The target was a DUF2199 domain-containing protein from Lysobacter oculi, and the starting binder was a 78-residue minibinder.

Target sequence: MAAIFAFTCSCCGKLHAGSPSFGYKAPMHYDSLSDHDKESIATINDDLCKIEHPEGTDYFARAILELPIHGVDEPFLWGVWVSLSKESFEKYTSAWGKHDETDSYFGWFSNRLPHYPDTVNLKTNVRPRNGGARPILELQPSDHPLACHYHNGMTIKEAQVIAEDAMHGSS

Starting binder: RRRRRRKELNKKFYILLIFLVNEKADEKQASYSYEDMYDIYTKQELFRKLDKYEKIAKERGNKKALALIKEIREILKQ

Predicted structure:
């Protein structure tokens, strides 16, 4: 029948239904700034972030990483940030609402996900989407477990462990 | 207003998923939620998800899920 992800949580004992999804409101680079710097050198909204250091400007876009779960219709989702070159950021923002959906923008993964080894600076490509959809993030192949999950999928048991870790965390 | 509407939608989507997994469940079983999962999606993506869920609910005769889907669609159209 329908393959909707669901489990009874080992931590809290409650039923969780639906494929897990977790989102970040900012790249880690923004979160690491002092409150003063957040107000003086950074701008951020739901989709874009720019940080204007004296020595150079960093540019970020929010994208959706989809990880297949074997036997489940909907993927495990991470709403994350990636850093883009100035040129890519300008092209992406200037095409807002009218993207060429065959475009691909190289970017560096800019959040540290729980459960996985350090995910910062994994190589990605950002695929823009129109029609009110956020861009899709592609991870480049590598031995990193996140990239392995992206390309090969994960089991239902793996997805449960990761979701419990993200919700209840060891820290 | 957008954030308040999105929080209301997130709660309703969680309840819908509970009904889809267990038609006889009640809202108390949906007291736990993921971190604002439907704030990740745009309005258009949410409509596509509702189309998928409606198909599942119709195939199973799940009246509680169908009623909630209709309610969510009305909220999203605003």
């Amino acid at each position: 029948m329908a393959a909707i992800f669901a489990f009874t949580c080992s931590c809290c004992g409650k039923l969780h239904a639906g494929s897990p999804s977790f989102g970040y409101k900012a790249p880690m680079h923004y979160d690491s700034l002092s409150d003063h710097d957040k107000e003086s050198i950074a701008t951020i909204n739901d989709d874009l972030c720019k940080i204007e250091h004296p020595e150079g400007t960093d540019y970020f876009a929010r994208a959706i990483l989809e990880l297949p779960i074997h036997g489940v219709d909907e993927p495990f989702l991470w709403g994350v940030w990636v850093s883009l070159s100035k040129e890519s950021f300008e092209k992406y923002t200037s095409a807002w609402g009218k993207h060429d959906e065959t475009d691909s923008y190289f970017g560096w993964f800019s959040n540290r996900l729980p459960h996985y080894p350090d995910t910062v600076n994994l190589k990605t490509n950002v695929r823009p989407r129109n029609g009110g959809a956020r861009p899709i993030l592609e991870l480049q192949p590598s031995d990193h477990p996140l990239a392995c999950h992206y390309h090969n999928g994960m089991t239902i048991k793996e997805a449960q462990v990761i979701a419990e870790d993200a919700m209840h965390g060891s820290s | 207003r957008r954030r308040r509407r999105r929080k209301e939608l997130n709660k309703k989507f969680y309840i819908l998923l509970i009904f889809l997994v267990n038609e006889k469940a009640d809202e108390k079983q949906a007291s736990y939620s993921y971190e604002d999962m439907y704030d990740i999606y745009t309005k258009q993506e949410l409509f596509r998800k509702l189309d998928k869920y409606e198909k599942i609910a119709k195939e199973r005769g799940n009246k509680k899920a169908l009623a909630l889907i209709k309610e969510i669609r009305e909220i999203l159209k605003q």

The site ran along target residues L15 to G23, with I4 and A6 on one side and I64, L77 and the R129 to R134 loop on the other. The binder's first helix lay against I4, A6 and A17, its middle section reached F22 and I64, and its third helix formed salt bridges with target R129 and E74. All structures and outcomes here were computed, and none came from an assay.

## Candidate 1: D36W/I40F

Both substitutions were in the binder's second helix. D36 had no consistent contact, while I40 packed against target G23 and I64 and hydrogen bonded to R134 through its backbone.

The pair gave a predicted gain and became the running best. F40 spread across target S21, I64, L77, W78 and G79, whereas W36 only grazed S21. The larger ring at 40 probably covered this mostly nonpolar patch better, though the two substitutions were not separated.

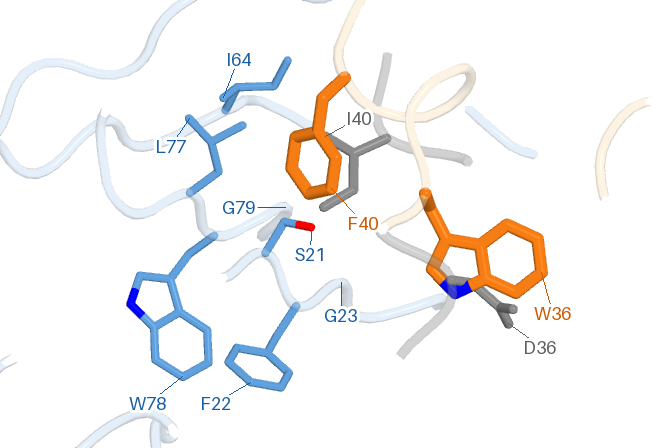
I40F and D36W near target S21, I64, L77 and G79, with old side chains gray, new ones orange and target residues blue. In every panel, a dashed line is a polar contact in that particular model; only those that persist from model to model count as bonds in the text.

## Candidate 2: L17F/A30F

Binder L17, in the first helix, rested on target A17 and G18. A30, in the following loop, had no regular partner.

A predicted loss followed, and neither substitution was kept. F17 additionally reached target I4, and F30 found nothing. Elsewhere, binder F40 lost S21 and W78, and K52 lost a salt bridge to E74, which may have outweighed the extra packing.

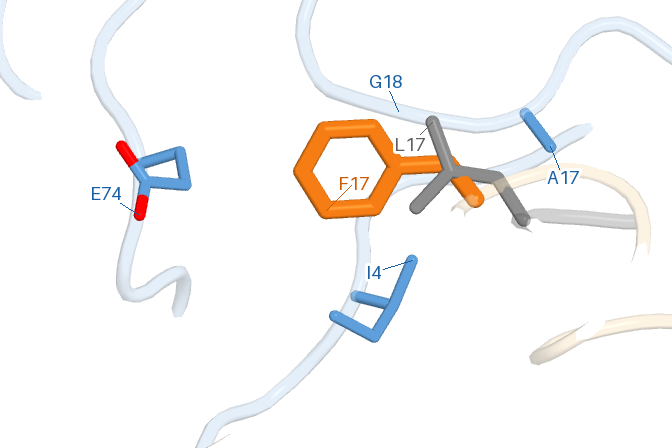
L17F with target I4, A17, G18 and E74.

## Candidate 3: L17F/A30F/Y41F

The same pair came with removal of the hydroxyl from binder Y41, a loop residue lying against target L77.

This too was a predicted loss and was dropped. F17 touched only A17 and G18, F30 brushed K14 and L15, and F41 retained L77. The contacts did not explain the decline.

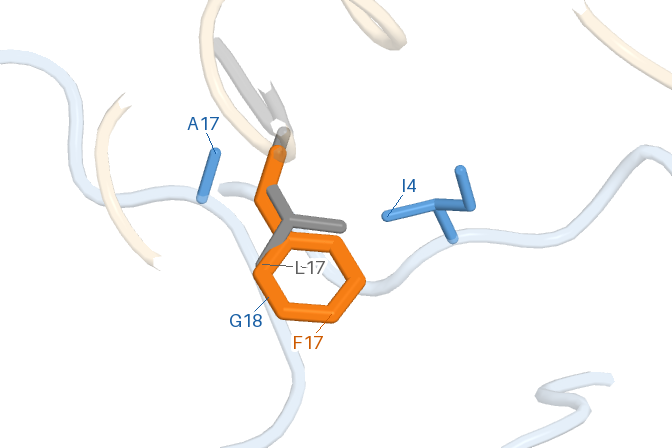
L17F beside target I4, A17 and G18.

## Candidate 4: E35Q/Y53H

Binder loop residue E35 grazed target S21, and Y53 in the third helix hydrogen bonded to target E74.

The running best stayed in place after a predicted loss. Neither new residue held a contact, and F40 slipped off S21 and W78. Histidine may have been too short to replace the tyrosine's bond, although E35Q could have contributed.

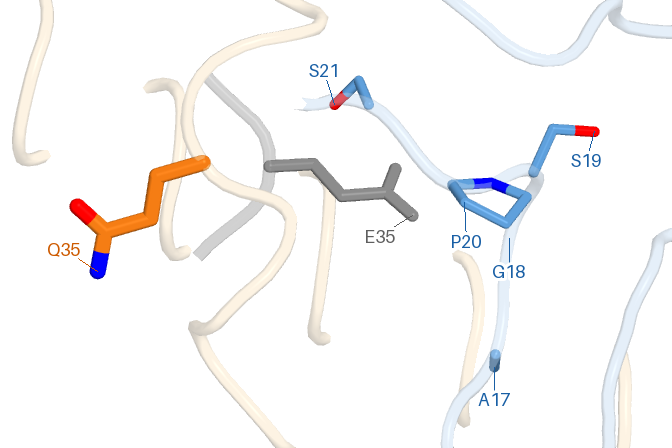
E35Q next to target residues A17 to S21.

## Candidate 5: D26T/S31G/R60K

Binder D26, in a loop, and R60, in the third helix, made no lasting contact. Loop residue S31 lightly touched target K14, L15 and H16.

With a predicted gain, all three were carried forward. T26 and K60 remained free of the target, but the backbone of G31 hydrogen bonded to H16 and to the backbone of L15. Binder Q29 also paired with the L15 backbone. Glycine allows backbone angles that other residues disfavor, so it plausibly let the loop settle along this strand, though it was not tested alone.

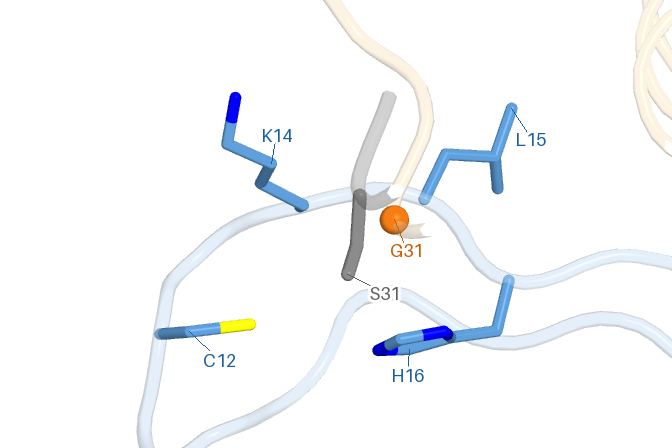
S31G alongside target C12, K14, L15 and H16.

## Candidate 6: L17F/A30F/Y38L

Binder L17 still sat on target A17 and G18, and A30 now skimmed K14 and L15. Y38, in the second helix, had marginal contact with target R134.

The result was a predicted gain and a new running best. F17 reached I4, F30 stayed peripheral, and L38 had no consistent contact. Binder W36 now packed against F22 and G23. Since L17F/A30F had fared worse earlier, the difference could have come from Y38L, the substitutions inherited from candidate 5, or both.

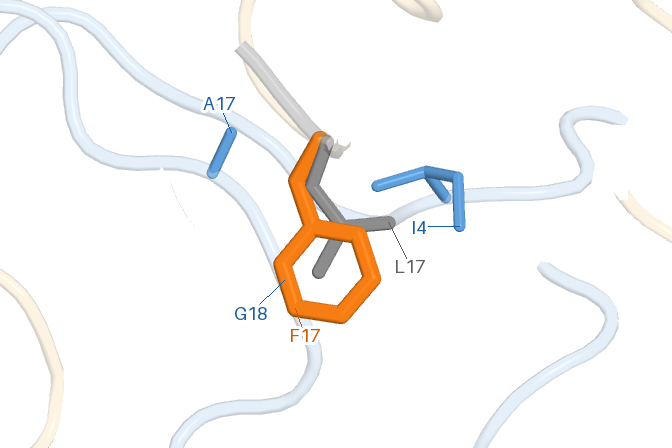
L17F facing target I4, A17 and G18.

## Candidate 7: I18V/Y32F

Binder I18, in the first helix, packed against target L15 and A17. Loop residue Y32 touched target M167 and made a backbone hydrogen bond to H16.

Both substitutions were kept on a predicted gain. V18 retained only L15, and F32 just brushed H16, while binder W36 extended to Y24. Trimming these side chains may have let the neighboring segment seat better, but their own contacts offered no explanation.

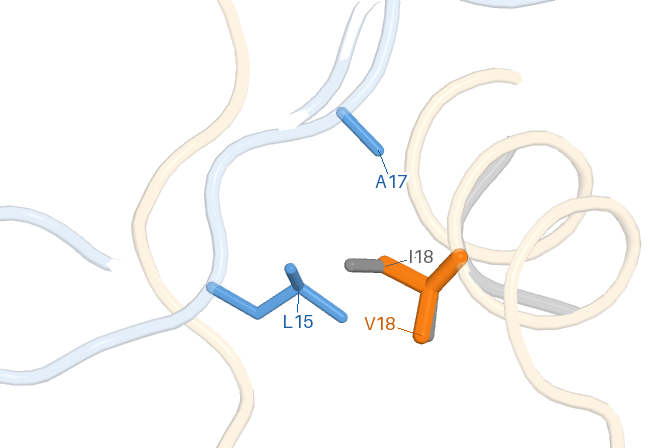
I18V with target L15 and A17.

## Candidate 8: Y34R/D39E/T42S

Binder loop residue Y34 covered target S19 to F22 and M167. D39, in the second helix, formed salt bridges with R62 and R134, and loop residue T42 lay on G132 and A133.

The predicted loss was large, and the set was discarded. R34 touched G18 and S19 but left P20, F22 and M167. E39 kept only R134, S42 scarcely reached G131, and W36 lost much of its packing. A flexible, charged arginine was probably a poor substitute for a ring on that nonpolar surface, but all three positions gave something up.

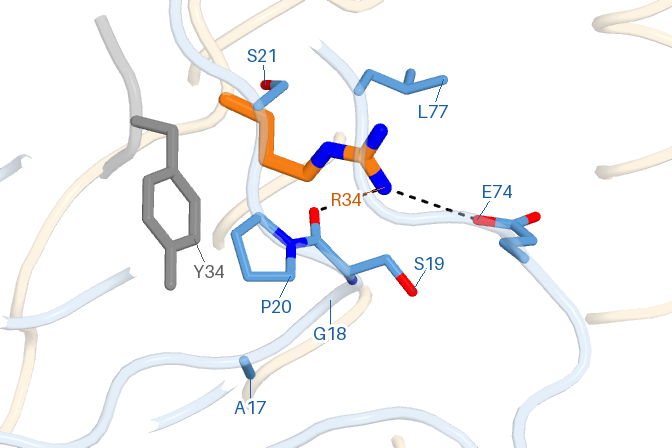
Y34R near target A17 to S21, E74 and L77.

## Candidate 9: F30A/W36D

These substitutions restored two starting residues. Binder F30 grazed target K14 and L15, while W36 by now lay across F22, G23, Y24, K25 and R62.

Reverting them brought a large predicted loss, so the running best stood. A30 kept the same faint contacts, but D36 had no stable partner. Losing the broad tryptophan surface was the likelier cause.

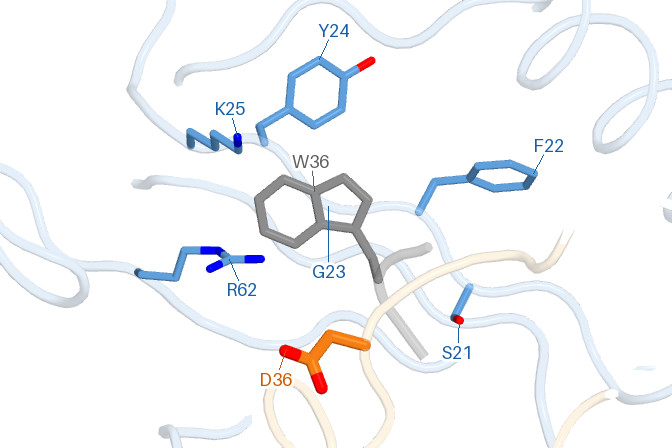
W36D against target S21 to K25 and R62.

## Candidate 10: V21A/F32Y/Y34V

Binder V21, in the first helix, packed against target I4 and A6. F32 brushed H16, and Y34 covered S19 to F22 and M167.

This candidate was set aside with a large predicted loss. A21 made only faint contacts, and V34 left the target. Y32 moved onto part of the vacated surface, including P20 and M167, but binder Q29 lost its backbone pairing with L15. The replacement ring apparently could not make up for the shifted loop and the smaller side chains.

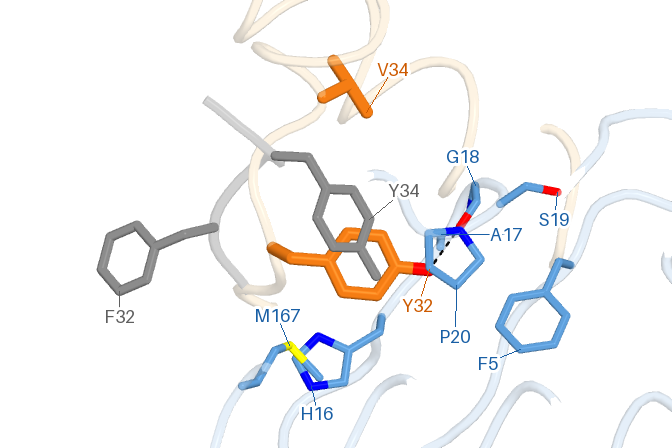
Y34V and F32Y near target H16 to P20 and M167, with the old binder laid onto the new pose.

## Candidate 11: W36D/F40L/Y41L

Three binder aromatics were replaced: W36 on target F22 to K25 and R62, F40 on the patch around I64 and W78, and Y41 on L77.

Together they produced a large predicted loss and were not kept. D36 hydrogen bonded to S21 and G23 and still touched F22, but did not reach Y24, K25 or R62. L40 held only I64 and G79, while L41 retained L77. The new polar bonds seemingly did not compensate for the lost aromatic coverage.

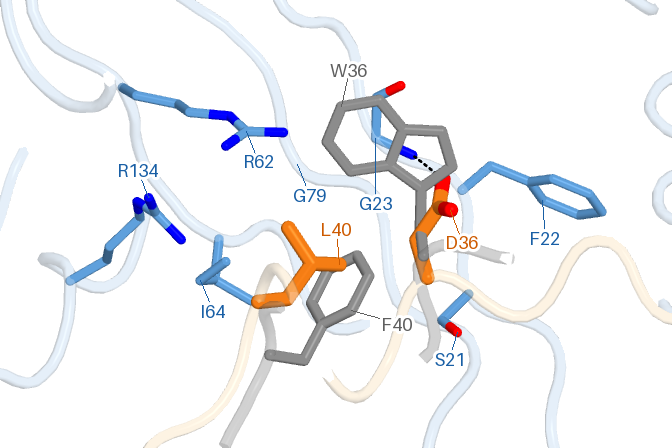
F40L and W36D with target S21 to G23, R62, I64 and G79.

## Candidate 12: L20Q/Y41E/K52S

Binder L20, in the first helix, touched target I4, and Y41 touched L77. K52, in the third helix, formed a salt bridge with E74.

A large predicted loss ruled this candidate out. It could not be placed reliably on the target, so no new contacts could be read. Putting polar groups at two hydrophobic contacts while removing a charge pair was a plausible cause.

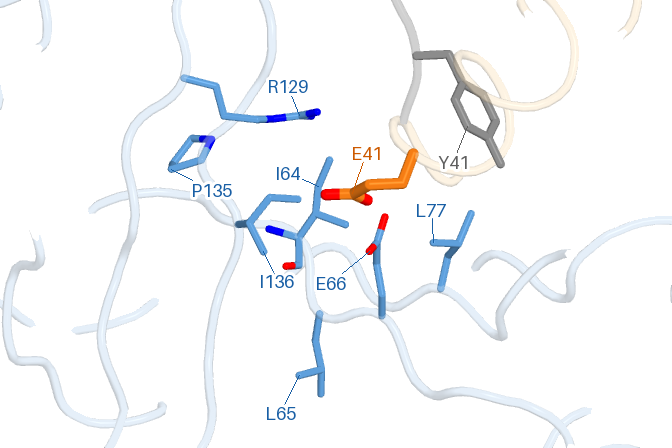
Y41E near target I64, E66, L77 and R129, with the variant laid onto the earlier design's pose.

## Candidate 13: V18K/W36Y

Binder V18 rested against target L15, and W36 spanned F22 to K25 and R62.

Again the predicted loss was large, and the running best was unchanged. The binding pose was too uncertain to interpret. Lysine may have suited the surface of L15 poorly, or tyrosine may have been too small, so this did not establish whether position 36 tolerated another aromatic.

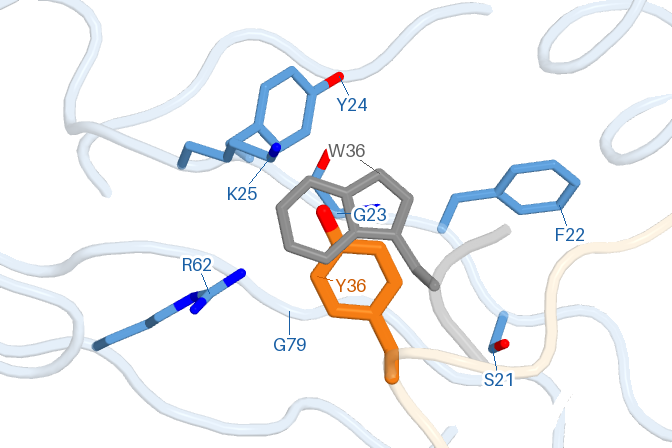
W36Y beside target S21 to K25, R62 and G79.

## Candidate 14: Y14W/Y34R

Binder Y14, in the first helix, hydrogen bonded to the backbone of target L15. Y34 lay over S19 to F22 and M167.

The pair was dropped after a large predicted loss. W14 held no contact, and R34 kept only a hydrogen bond to the S19 backbone. Binder F17 and V18 also lost I4 and L15, respectively. As in candidate 8, arginine failed to reproduce the ring's packing, and losing the Y14 hydroxyl may have added to the cost.

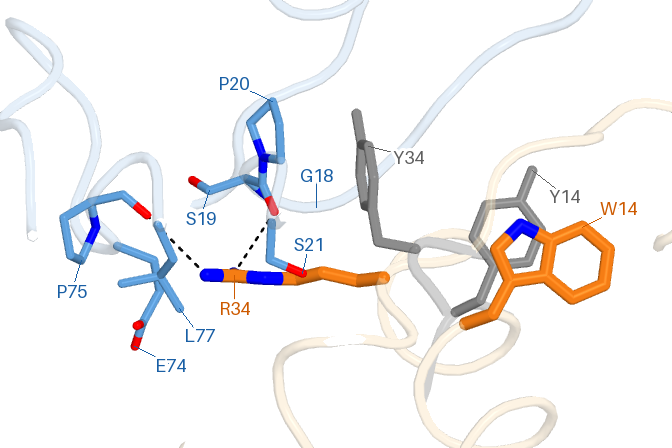
Y34R with target G18 to S21, E74 and L77.

## Candidate 15: F17I/Y34W/K52R

Binder F17 touched target I4, A17 and G18. Y34 sat on S19 to F22 and M167, and K52 paired with E74.

The outcome was a large predicted loss, and none was retained. W34 packed broadly and hydrogen bonded to the backbone of A17 and G18, and R52 paired with both D73 and E74. However, I17 kept only A17, V18 lost L15, and W36 lost Y24. Richer contacts at two positions apparently did not offset a looser fit elsewhere.

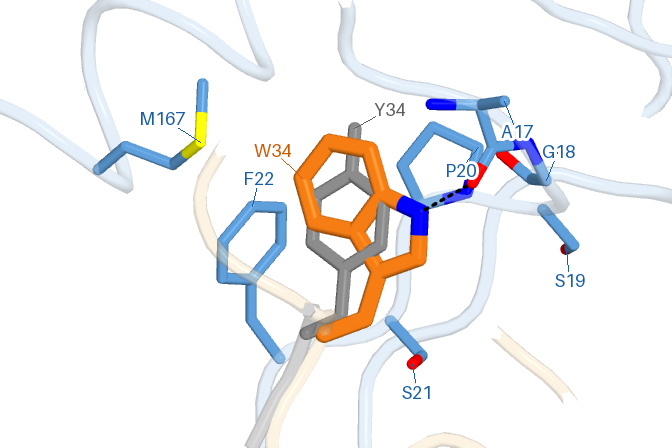
Y34W over target A17 to F22 and M167.

## Candidate 16: F17L/K28T/E45Y

Binder F17 lay against target I4, A17 and G18, and the backbone of loop residue K28 hydrogen bonded to K14. E45, in the third helix, formed a salt bridge with R129.

These substitutions also ended in a large predicted loss and were dropped. L17 no longer reached I4, T28 only grazed K14, and Y45 had no partner. Binder D39 lost R62 as well. The cost was probably shared between reduced packing and broken polar contacts.

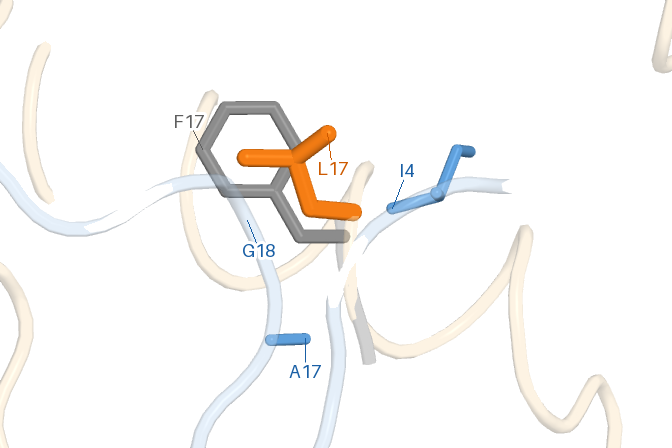
F17L next to target I4, A17 and G18.

## What the predictions favored

Candidate 7 was the overall best, with a large predicted gain over the start and a confidently modelled interface. It carried L17F/I18V/D26T/A30F/S31G/Y32F/D36W/Y38L/I40F/R60K.

Final binder: RRRRRRKELNKKFYILFVFLVNEKATEKQFGFSYEWMLDFYTKQELFRKLDKYEKIAKEKGNKKALALIKEIREILKQ

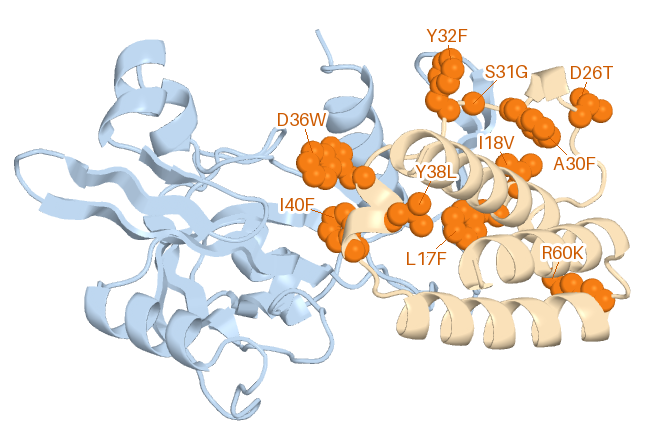
The final complex, with the target pale blue, the binder pale orange and side chains that differ from the start shown as orange spheres.

The predictions favored an aromatic center on the binder: Y34 over target P20, F22 and M167, W36 along F22 to K25, and F40 on the I64 and L77 to G79 patch, with Y41 beside L77. They also favored a hydrophobic first helix, with F17, L20 and V21 around target I4 and V18 on L15. Glycine at binder position 31 accompanied backbone pairing with L15.

Around that center, the favored design kept binder Y14 bonded to the L15 backbone, D39 paired with R62 and R134, E45 with R129, and K49, K52 and Y53 with E74. The predictions argued against shrinking or charging the central aromatics, putting polar side chains on the hydrophobic contacts, or adding local contacts at the expense of the neighboring fit. Because substitutions always came in groups, these preferences were better supported as a pattern than at any single position.